Target, serine protease 1 from Streptomyces (possibly a single domain of it): MEVVSKLNNKCLDVTDYKYVAGNPVQMWTCRQQTNQKWQFYSDSSLRAGGLCLTSAWGSGSNGSPVRLENCDGRAQQKWVLNSREDIVNPSADKCLDVVDVNRDSGARLQLWTCNGEAQQKWYAR

Starting binder, an antibody Fv: VH: QVQLLQSGAELVRPGSSVKISCKASGYTFTRTNMHWVKQRPGQGLEWIGQILIYRDVVHYNGNFRDKATLTADKSSSTAYMHLSSLTSEDSAVYFCARDDLDIFPLAYWGQGTLVTVSA VL: DIQMTQSPASLSVSVGETVTITCRASENIYNDLIWYQQKQGKSPQLLVYAASKLADGVPSRFSGSGSGTQYSLKINSLQSEDFGSYYCQHAYEVPFTFGAGTKLEIK

In silico complex, binder last:
Amino acid sequence: MEVVSKLNNKCLDVTDYKYVAGNPVQMWTCRQQTNQKWQFYSDSSLRAGGLCLTSAWGSGSNGSPVRLENCDGRAQQKWVLNSREDIVNPSADKCLDVVDVNRDSGARLQLWTCNGEAQQKWYAR
Amino acid sequence: QVQLLQSGAELVRPGSSVKISCKASGYTFTRTNMHWVKQRPGQGLEWIGQILIYRDVVHYNGNFRDKATLTADKSSSTAYMHLSSLTSEDSAVYFCARDDLDIFPLAYWGQGTLVTVSA
Amino acid sequence: DIQMTQSPASLSVSVGETVTITCRASENIYNDLIWYQQKQGKSPQLLVYAASKLADGVPSRFSGSGSGTQYSLKINSLQSEDFGSYYCQHAYEVPFTFGAGTKLEIK
Repeated sequence: MEVVSKLNNKCLDVTDYKYVAGNPVQMWTCRQQTNQKWQFYSDSSLRAGGLCLTSAWGSGSNGSPVRLENCDGRAQQKWVLNSREDIVNPSADKCLDVVDVNRDSGARLQLWTCNGEAQQKWYAR
Repeated sequence: QVQLLQSGAELVRPGSSVKISCKASGYTFTRTNMHWVKQRPGQGLEWIGQILIYRDVVHYNGNFRDKATLTADKSSSTAYMHLSSLTSEDSAVYFCARDDLDIFPLAYWGQGTLVTVSA
Repeated sequence: DIQMTQSPASLSVSVGETVTITCRASENIYNDLIWYQQKQGKSPQLLVYAASKLADGVPSRFSGSGSGTQYSLKINSLQSEDFGSYYCQHAYEVPFTFGAGTKLEIK
């Protein structure tokens, strides 16, 4: 499925099609390509190409970069898309957020205190 | 090309304060974090804190919470560190460094600012 | 806070030798481990990030390895320009602490 931002109508995207640990994720124009295909798993992980969307910092502090890592079950890899259209990391109680409210392709993702604004609103299709 | 240019050396008396600047160029200032690092003469590196410039959010090393204040001026692309109540323990070189959000490590460093606290 | 225990504190070695510097984290840092080189009087320079990835322009004689709490920097066939100080740093959580450093002296 595609994960689409309500800020910019762009898709969550694996940068440069690189399915390696540490590779950044970005917002990019939706192209129905495999690097924009994500799946929620029963363990609450959100995965692309067998790798997990991960908040980098263990503390879950605001500004933690979001990137791909090997799936290892840690709390930073748990995500819930809720009825308020937030993608929440439950352990930090914080939201997936488009850095700098950047509407352009190439915008990076971070963990940030949920604030109800468009850069934190998502839908799956 | 990314450049971080720090203000010049400071010679100051105990009990005073100093404000060090770090002017950034060659990238979008608000889209990365600025870190500050202390190095006493002949000693190792000590992380002071970082400022998330977009929102003016600061994370401190607890050892520096009552010593350092990190700020930024978005209009001049300049980060600042204010050091208060200076003692001889504060005599050091202070670096600013920019992270790369994609890989974190402090890939770009300023040249350092020597602060000497002398009676 | 996560503590980084770096060893050895110093080494005296000859050109052409292979050296290994280690860092131990007080808890799992999930490969968020960085190595820096610092020449005397200069700013630190990035060598390795994500435990094992070489920064651009770093010679292939440098390599990083490790996982969990145990990490190493290896320098094969040491060159005269490799002298200086080496620091590890974790990037797993605030504060992002450094190891105490290793001074590498040649000849």

The site consisted mostly of target loops, including A56–S59, S61–G63 and V99–D100, with R67, D97 and W112 on strands. It mixed exposed aromatic rings, polar backbone and charges of both signs. Binder residues are marked VH or VL, and unmarked residues belong to the target. Numbering runs sequentially along each chain rather than following an antibody scheme. All structures and binding effects here were computed, and only experiments could confirm them.

## Trial 1: VL Y92→M + VL F96→L

Both mutations lay in CDR-L3. VL Y92 rested against G58, hydrogen-bonded with it backbone to backbone, and also hydrogen-bonded to Q76. VL F96 lay against W57.

The pair greatly weakened predicted binding and was dropped. No reliable binding pose emerged. Losing aromatic surface probably loosened the fit, though the two effects could not be separated.

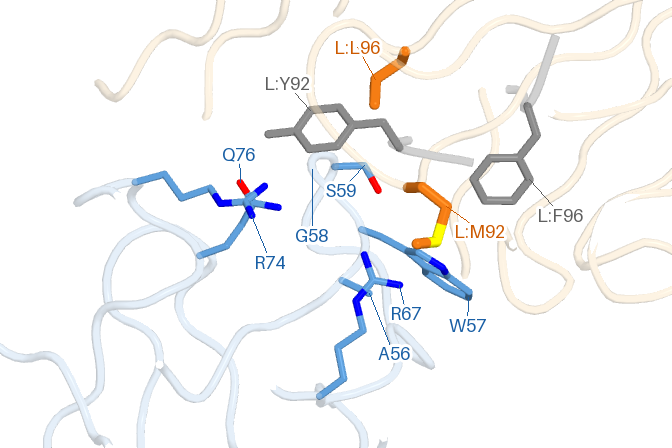
VL Y92→M + VL F96→L near W57, G58 and Q76, with old side chains gray, new ones orange and target residues blue. Each close-up shows one of several predicted models, with close polar atoms joined by dashes; the text goes by what most predictions agree on, which may be fewer bonds.

## Trial 2: VH R31→Y

VH R31, in CDR-H1, formed a salt bridge with D100.

When tyrosine was introduced, predicted binding fell sharply, and the starting design stayed. The complex could not be modelled with confidence. A neutral ring cannot replace the charge pairing, which likely explains the loss.

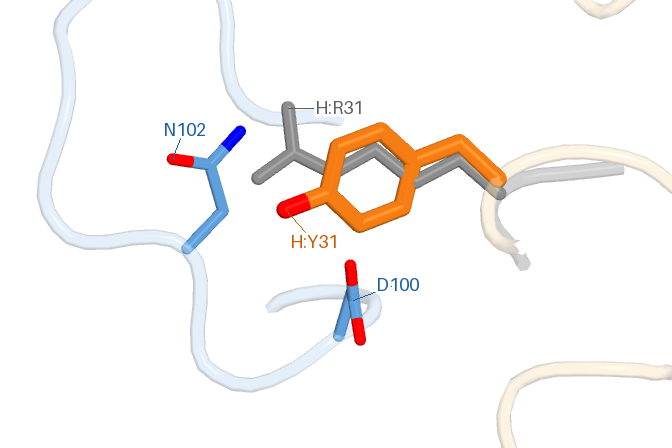
VH R31→Y, overlaid on the earlier pose, near D100 and N102.

## Trial 3: VH Y54→R + VL Y30→L

VH Y54, in CDR-H2, leaned on D100, while VL Y30, in CDR-L1, lay against R74.

With both applied, computed binding went far down, and neither was kept. No dependable pose remained, and either lost ring could have been responsible.

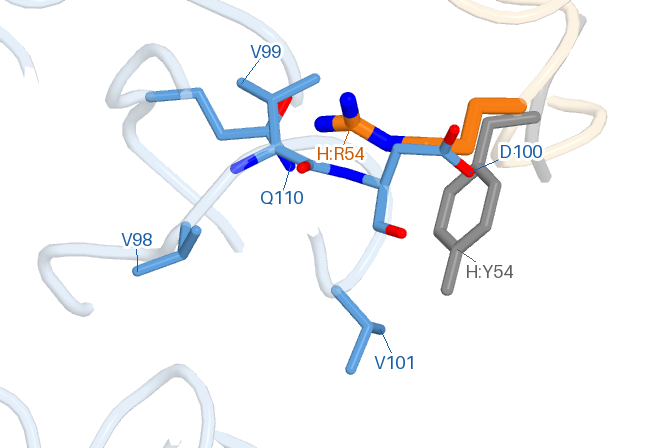
VH Y54→R, overlaid on the earlier pose, near V99, D100 and Q110.

## Trial 4: VH R31→N

This mutation replaced the salt-bridge partner of D100 with a small amide.

The variant was expected to bind far less tightly than the starting design and was discarded. Its placement was uncertain. Asparagine is polar but short and neutral, suggesting that charge and reach both mattered here.

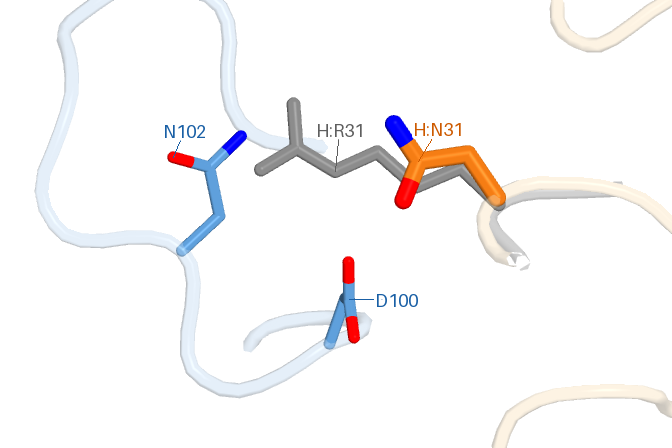
VH R31→N, overlaid on the earlier pose, near D100 and N102.

## Trial 5: VH D102→F

VH D102, in CDR-H3, touched P24 and formed a salt bridge with R108.

With phenylalanine, predicted binding improved, and this became the best design so far. The ring contacted P24, P65, V99 and R108. Prolines, a valine and an arginine stem offer a largely nonpolar surface, so covering it was probably worth more than the exposed salt bridge.

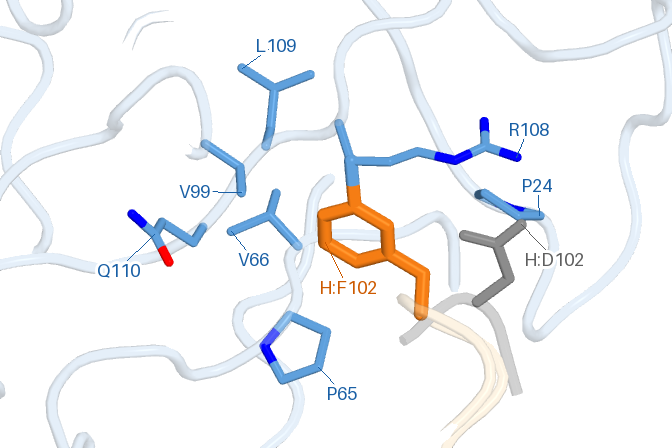
VH D102→F among P24, P65, V99 and R108.

## Trial 6: VH V57→F + VH L101→W

VH V57, in CDR-H2, touched W112, and VH L101, in CDR-H3, touched R108.

Together they strengthened modelled binding, and both were carried forward. VH F57 reached N62 as well as W112, and VH H59 gained a hydrogen bond to the N62 backbone. VH W101 made no stable target contact. The broader packing of VH F57 was a plausible cause, but this trial did not isolate it.

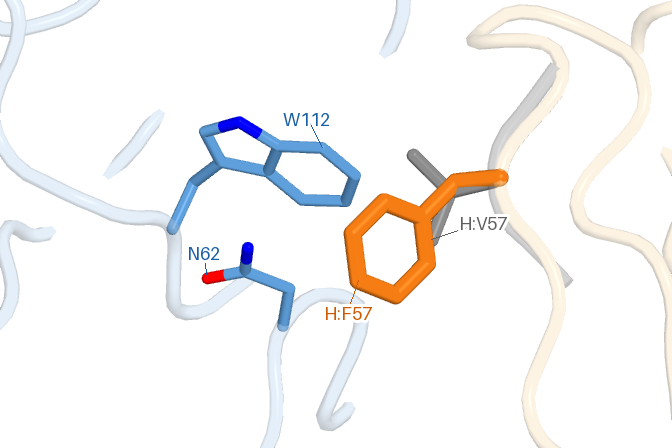
VH V57→F beside N62 and W112.

## Trial 7: VL Y30→D

The ring of VL Y30 lay against R74.

Once aspartate was introduced, predicted binding was much weaker, and the mutation was rejected. No trustworthy pose was found. Aspartate can pair with arginine, but it lacks a flat face, and nearby E69 and D72 may have repelled it.

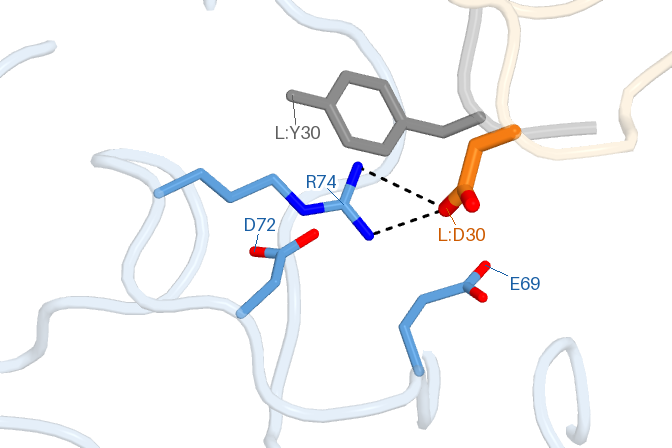
VL Y30→D near E69, D72 and R74.

## Trial 8: VH Y54→P

In the best design so far, VH Y54 contacted V99, D100 and Q110 and hydrogen-bonded to Q110.

With proline applied, computed binding stayed about flat, so tyrosine was retained. VH P54 touched only D100, and VL E93 lost its hydrogen bond to the S59 backbone. The tyrosine's extra contacts apparently contributed little.

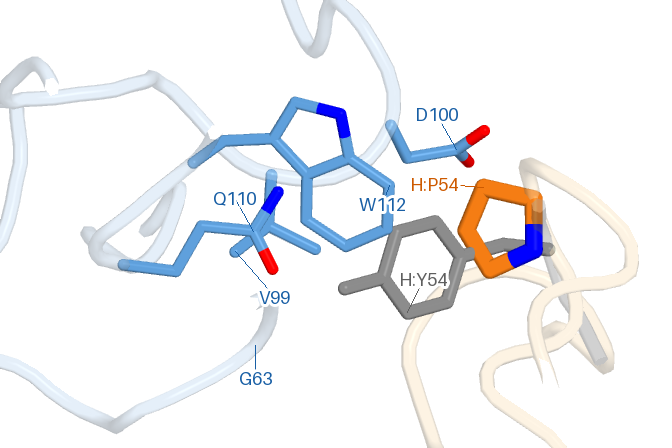
VH Y54→P near V99, D100 and Q110.

## Trial 9: VH R55→K + VH F102→Y

VH R55, in CDR-H2, formed a salt bridge with D97 and lay against W112. VH F102 now rested mainly on R108.

The variant was expected to bind about as well as the best design so far and was not adopted. VH K55 kept W112 but lost the salt bridge, VH Y102 contacted V99 and R108, and VH R31 no longer packed against D100. Both conservative mutations seemed tolerable, although opposing effects could have cancelled.

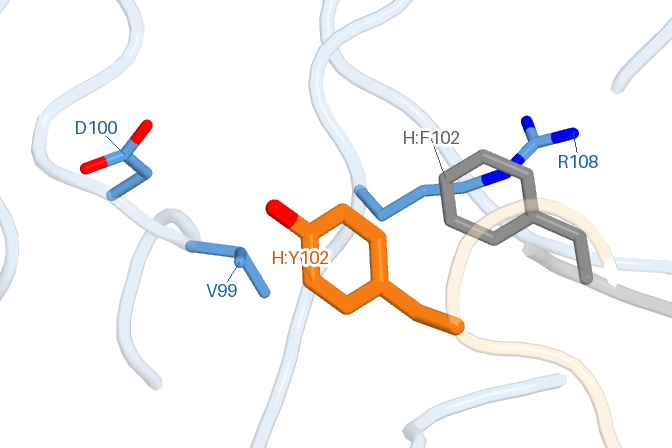
VH F102→Y near V99, D100 and R108, with the old binder overlaid on the new pose.

## Trial 10: VL Y92→L

VL Y92 lay on G58 and hydrogen-bonded to its backbone and to Q76.

With leucine, predicted binding weakened greatly, so tyrosine stayed. The binder had no convincing pose. Leucine, like methionine in trial 1, retains the backbone groups but lacks the ring and hydroxyl, so the tyrosine side chain probably held this loop against the target.

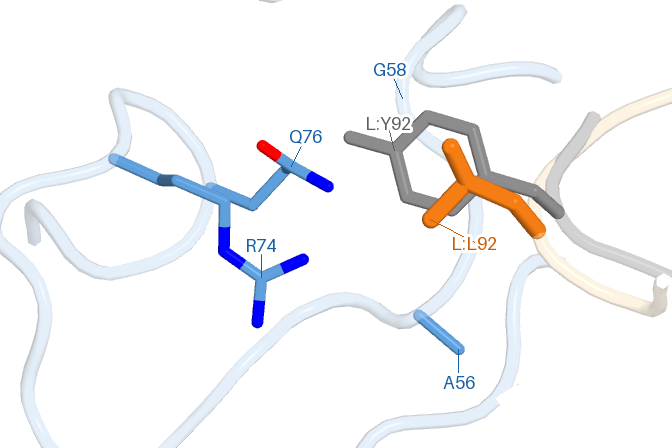
VL Y92→L near G58 and Q76.

## Trial 11: VH F57→I

VH F57 contacted N62 and W112.

Isoleucine weakened modelled binding and was not kept. It touched only W112. VH W101 gained contact with R108, but the contacts of VH Y54 with Q110, VH R55 with D97 and VH H59 with the N62 backbone were lost. Isoleucine resembles the original valine, suggesting that a ring seated CDR-H2 better than a branched side chain.

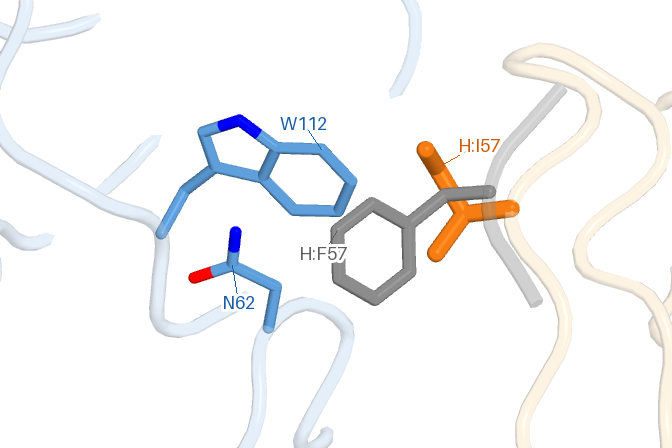
VH F57→I beside N62 and W112.

## Trial 12: VH Y54→R

VH Y54 contacted V99, D100 and Q110, with a hydrogen bond to the last.

When arginine was introduced alone, predicted binding weakened, and tyrosine remained. VH R54 touched D100 and formed a salt bridge with it. Lost contacts do not explain the result, since proline shed the same ones harmlessly. Perhaps another positive charge near VH R31 and VH R55 was unfavorable.

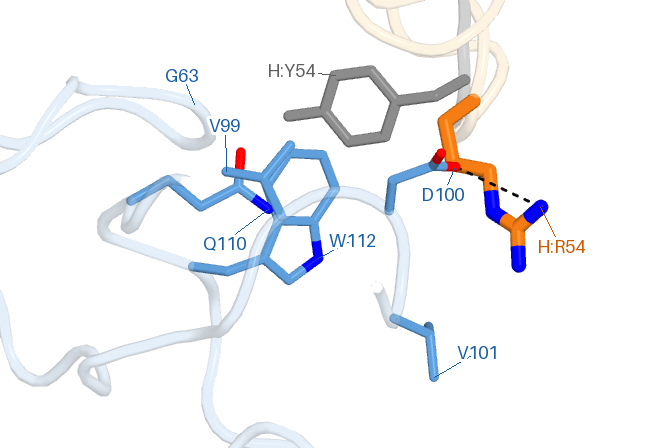
VH Y54→R near V99, D100 and Q110.

## Trial 13: VH R31→Y + VH F102→D

VH R31 packed against D100 and paired with its charge, while VH F102 rested on R108.

With both applied, computed binding went down, and the pair was dropped. VH Y31 only grazed D100, and VH D102 restored the R108 salt bridge. VH Y54 traded its V99 and Q110 contacts for a hydrogen bond to the D100 backbone, and VH W101 reached P65. Trials 2 and 5 suggested that both mutations were costly, although this time a pose survived without VH R31.

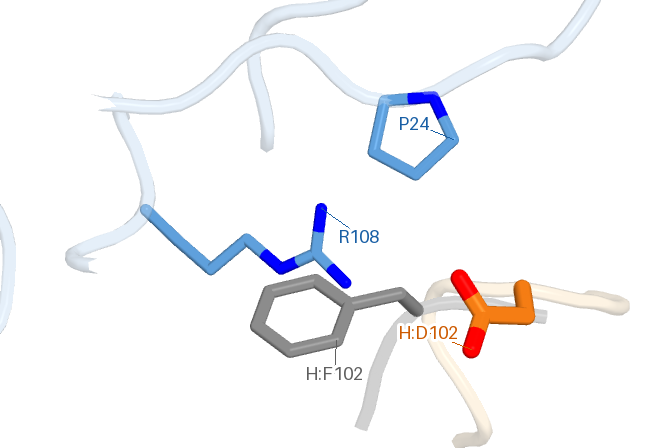
VH F102→D near P24 and R108.

## Trial 14: VH F104→M + VL E93→D

VH F104, in CDR-H3, had no lasting target contact. VL E93, in CDR-L3, touched S59 and hydrogen-bonded to its backbone.

The variant was expected to bind more tightly and became the best design so far. VL D93 contacted W57, G58 and S59 and hydrogen-bonded to both the backbone and side chain of S59. VH M104 remained out of steady contact. The shorter acid may have fitted this loop more snugly, but an indirect effect of the methionine could not be excluded.

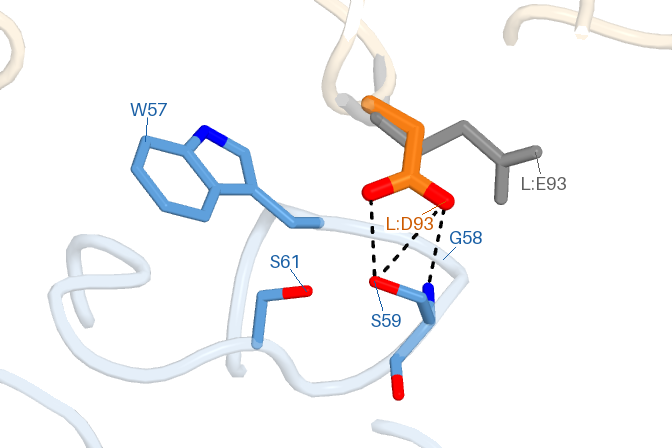
VL E93→D beside W57, G58 and S59.

## Trial 15: VH Y54→H + VH D99→F

VH Y54 now touched only D100, and VH D99, in CDR-H3, made no consistent target contact.

With this pair, predicted binding held about steady, and neither mutation was adopted. VH H54 contacted V99 and D100 and hydrogen-bonded to Q110, while VH F99 did not engage the target. As in trial 8, these extra contacts seemed to matter little.

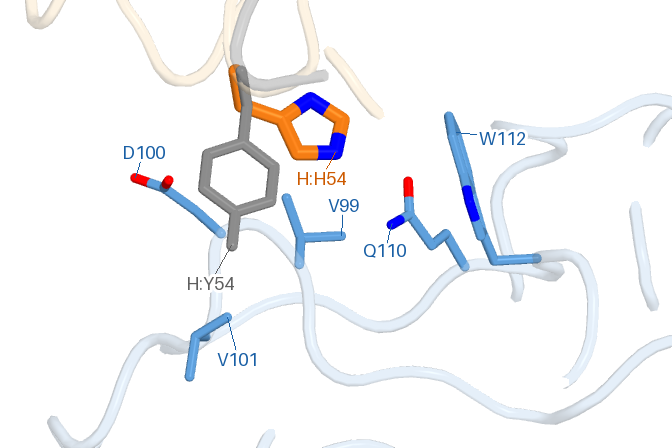
VH Y54→H near V99, D100 and Q110.

## The resulting design

The best design overall came from trial 14 and carried VH V57→F + VH L101→W + VH D102→F + VH F104→M + VL E93→D. It had a confidently modelled interface and was predicted to bind far better than the start.

Final sequence: VH: QVQLLQSGAELVRPGSSVKISCKASGYTFTRTNMHWVKQRPGQGLEWIGQILIYRDFVHYNGNFRDKATLTADKSSSTAYMHLSSLTSEDSAVYFCARDDWFIMPLAYWGQGTLVTVSA VL: DIQMTQSPASLSVSVGETVTITCRASENIYNDLIWYQQKQGKSPQLLVYAASKLADGVPSRFSGSGSGTQYSLKINSLQSEDFGSYYCQHAYDVPFTFGAGTKLEIK

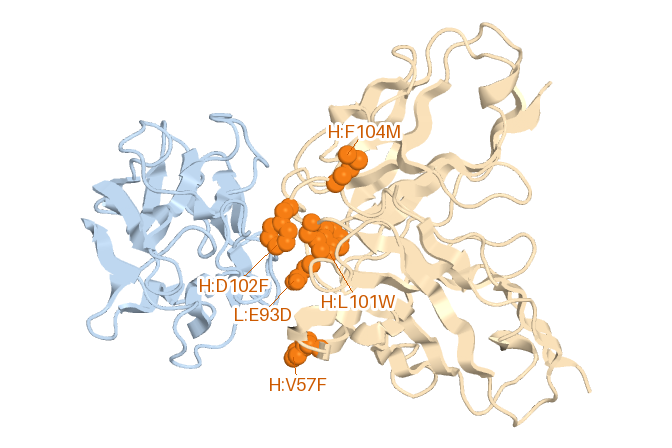
The whole final complex, with the target pale blue, the binder pale orange and side chains that differ from the start as orange spheres.

## What this target wants

The predictions favored aromatic rings at VH 102, over P65, V99 and R108, and at VH 57, against N62 and W112. They also favored keeping tyrosine at VL 92, by G58 and Q76, and at VL 30, by R74, along with arginine at VH 31 facing D100. Aspartate at VL 93 appeared to suit the W57–S59 loop, though it was tried only with another mutation. VL F96 on W57 and the salt bridges from VH R55 to D97 and VL D32 to R67 persisted, but were never tested alone. VH 54 was more permissive, accepting proline and, in a pair, histidine.

The predictions argued against aliphatic replacements at VH 57 or VL 92, neutral ones at VH 31, aspartate at VL 30 or VH 102, and arginine at VH 54. Beside the target's R74 and R108, a flat ring was favored over an opposite charge.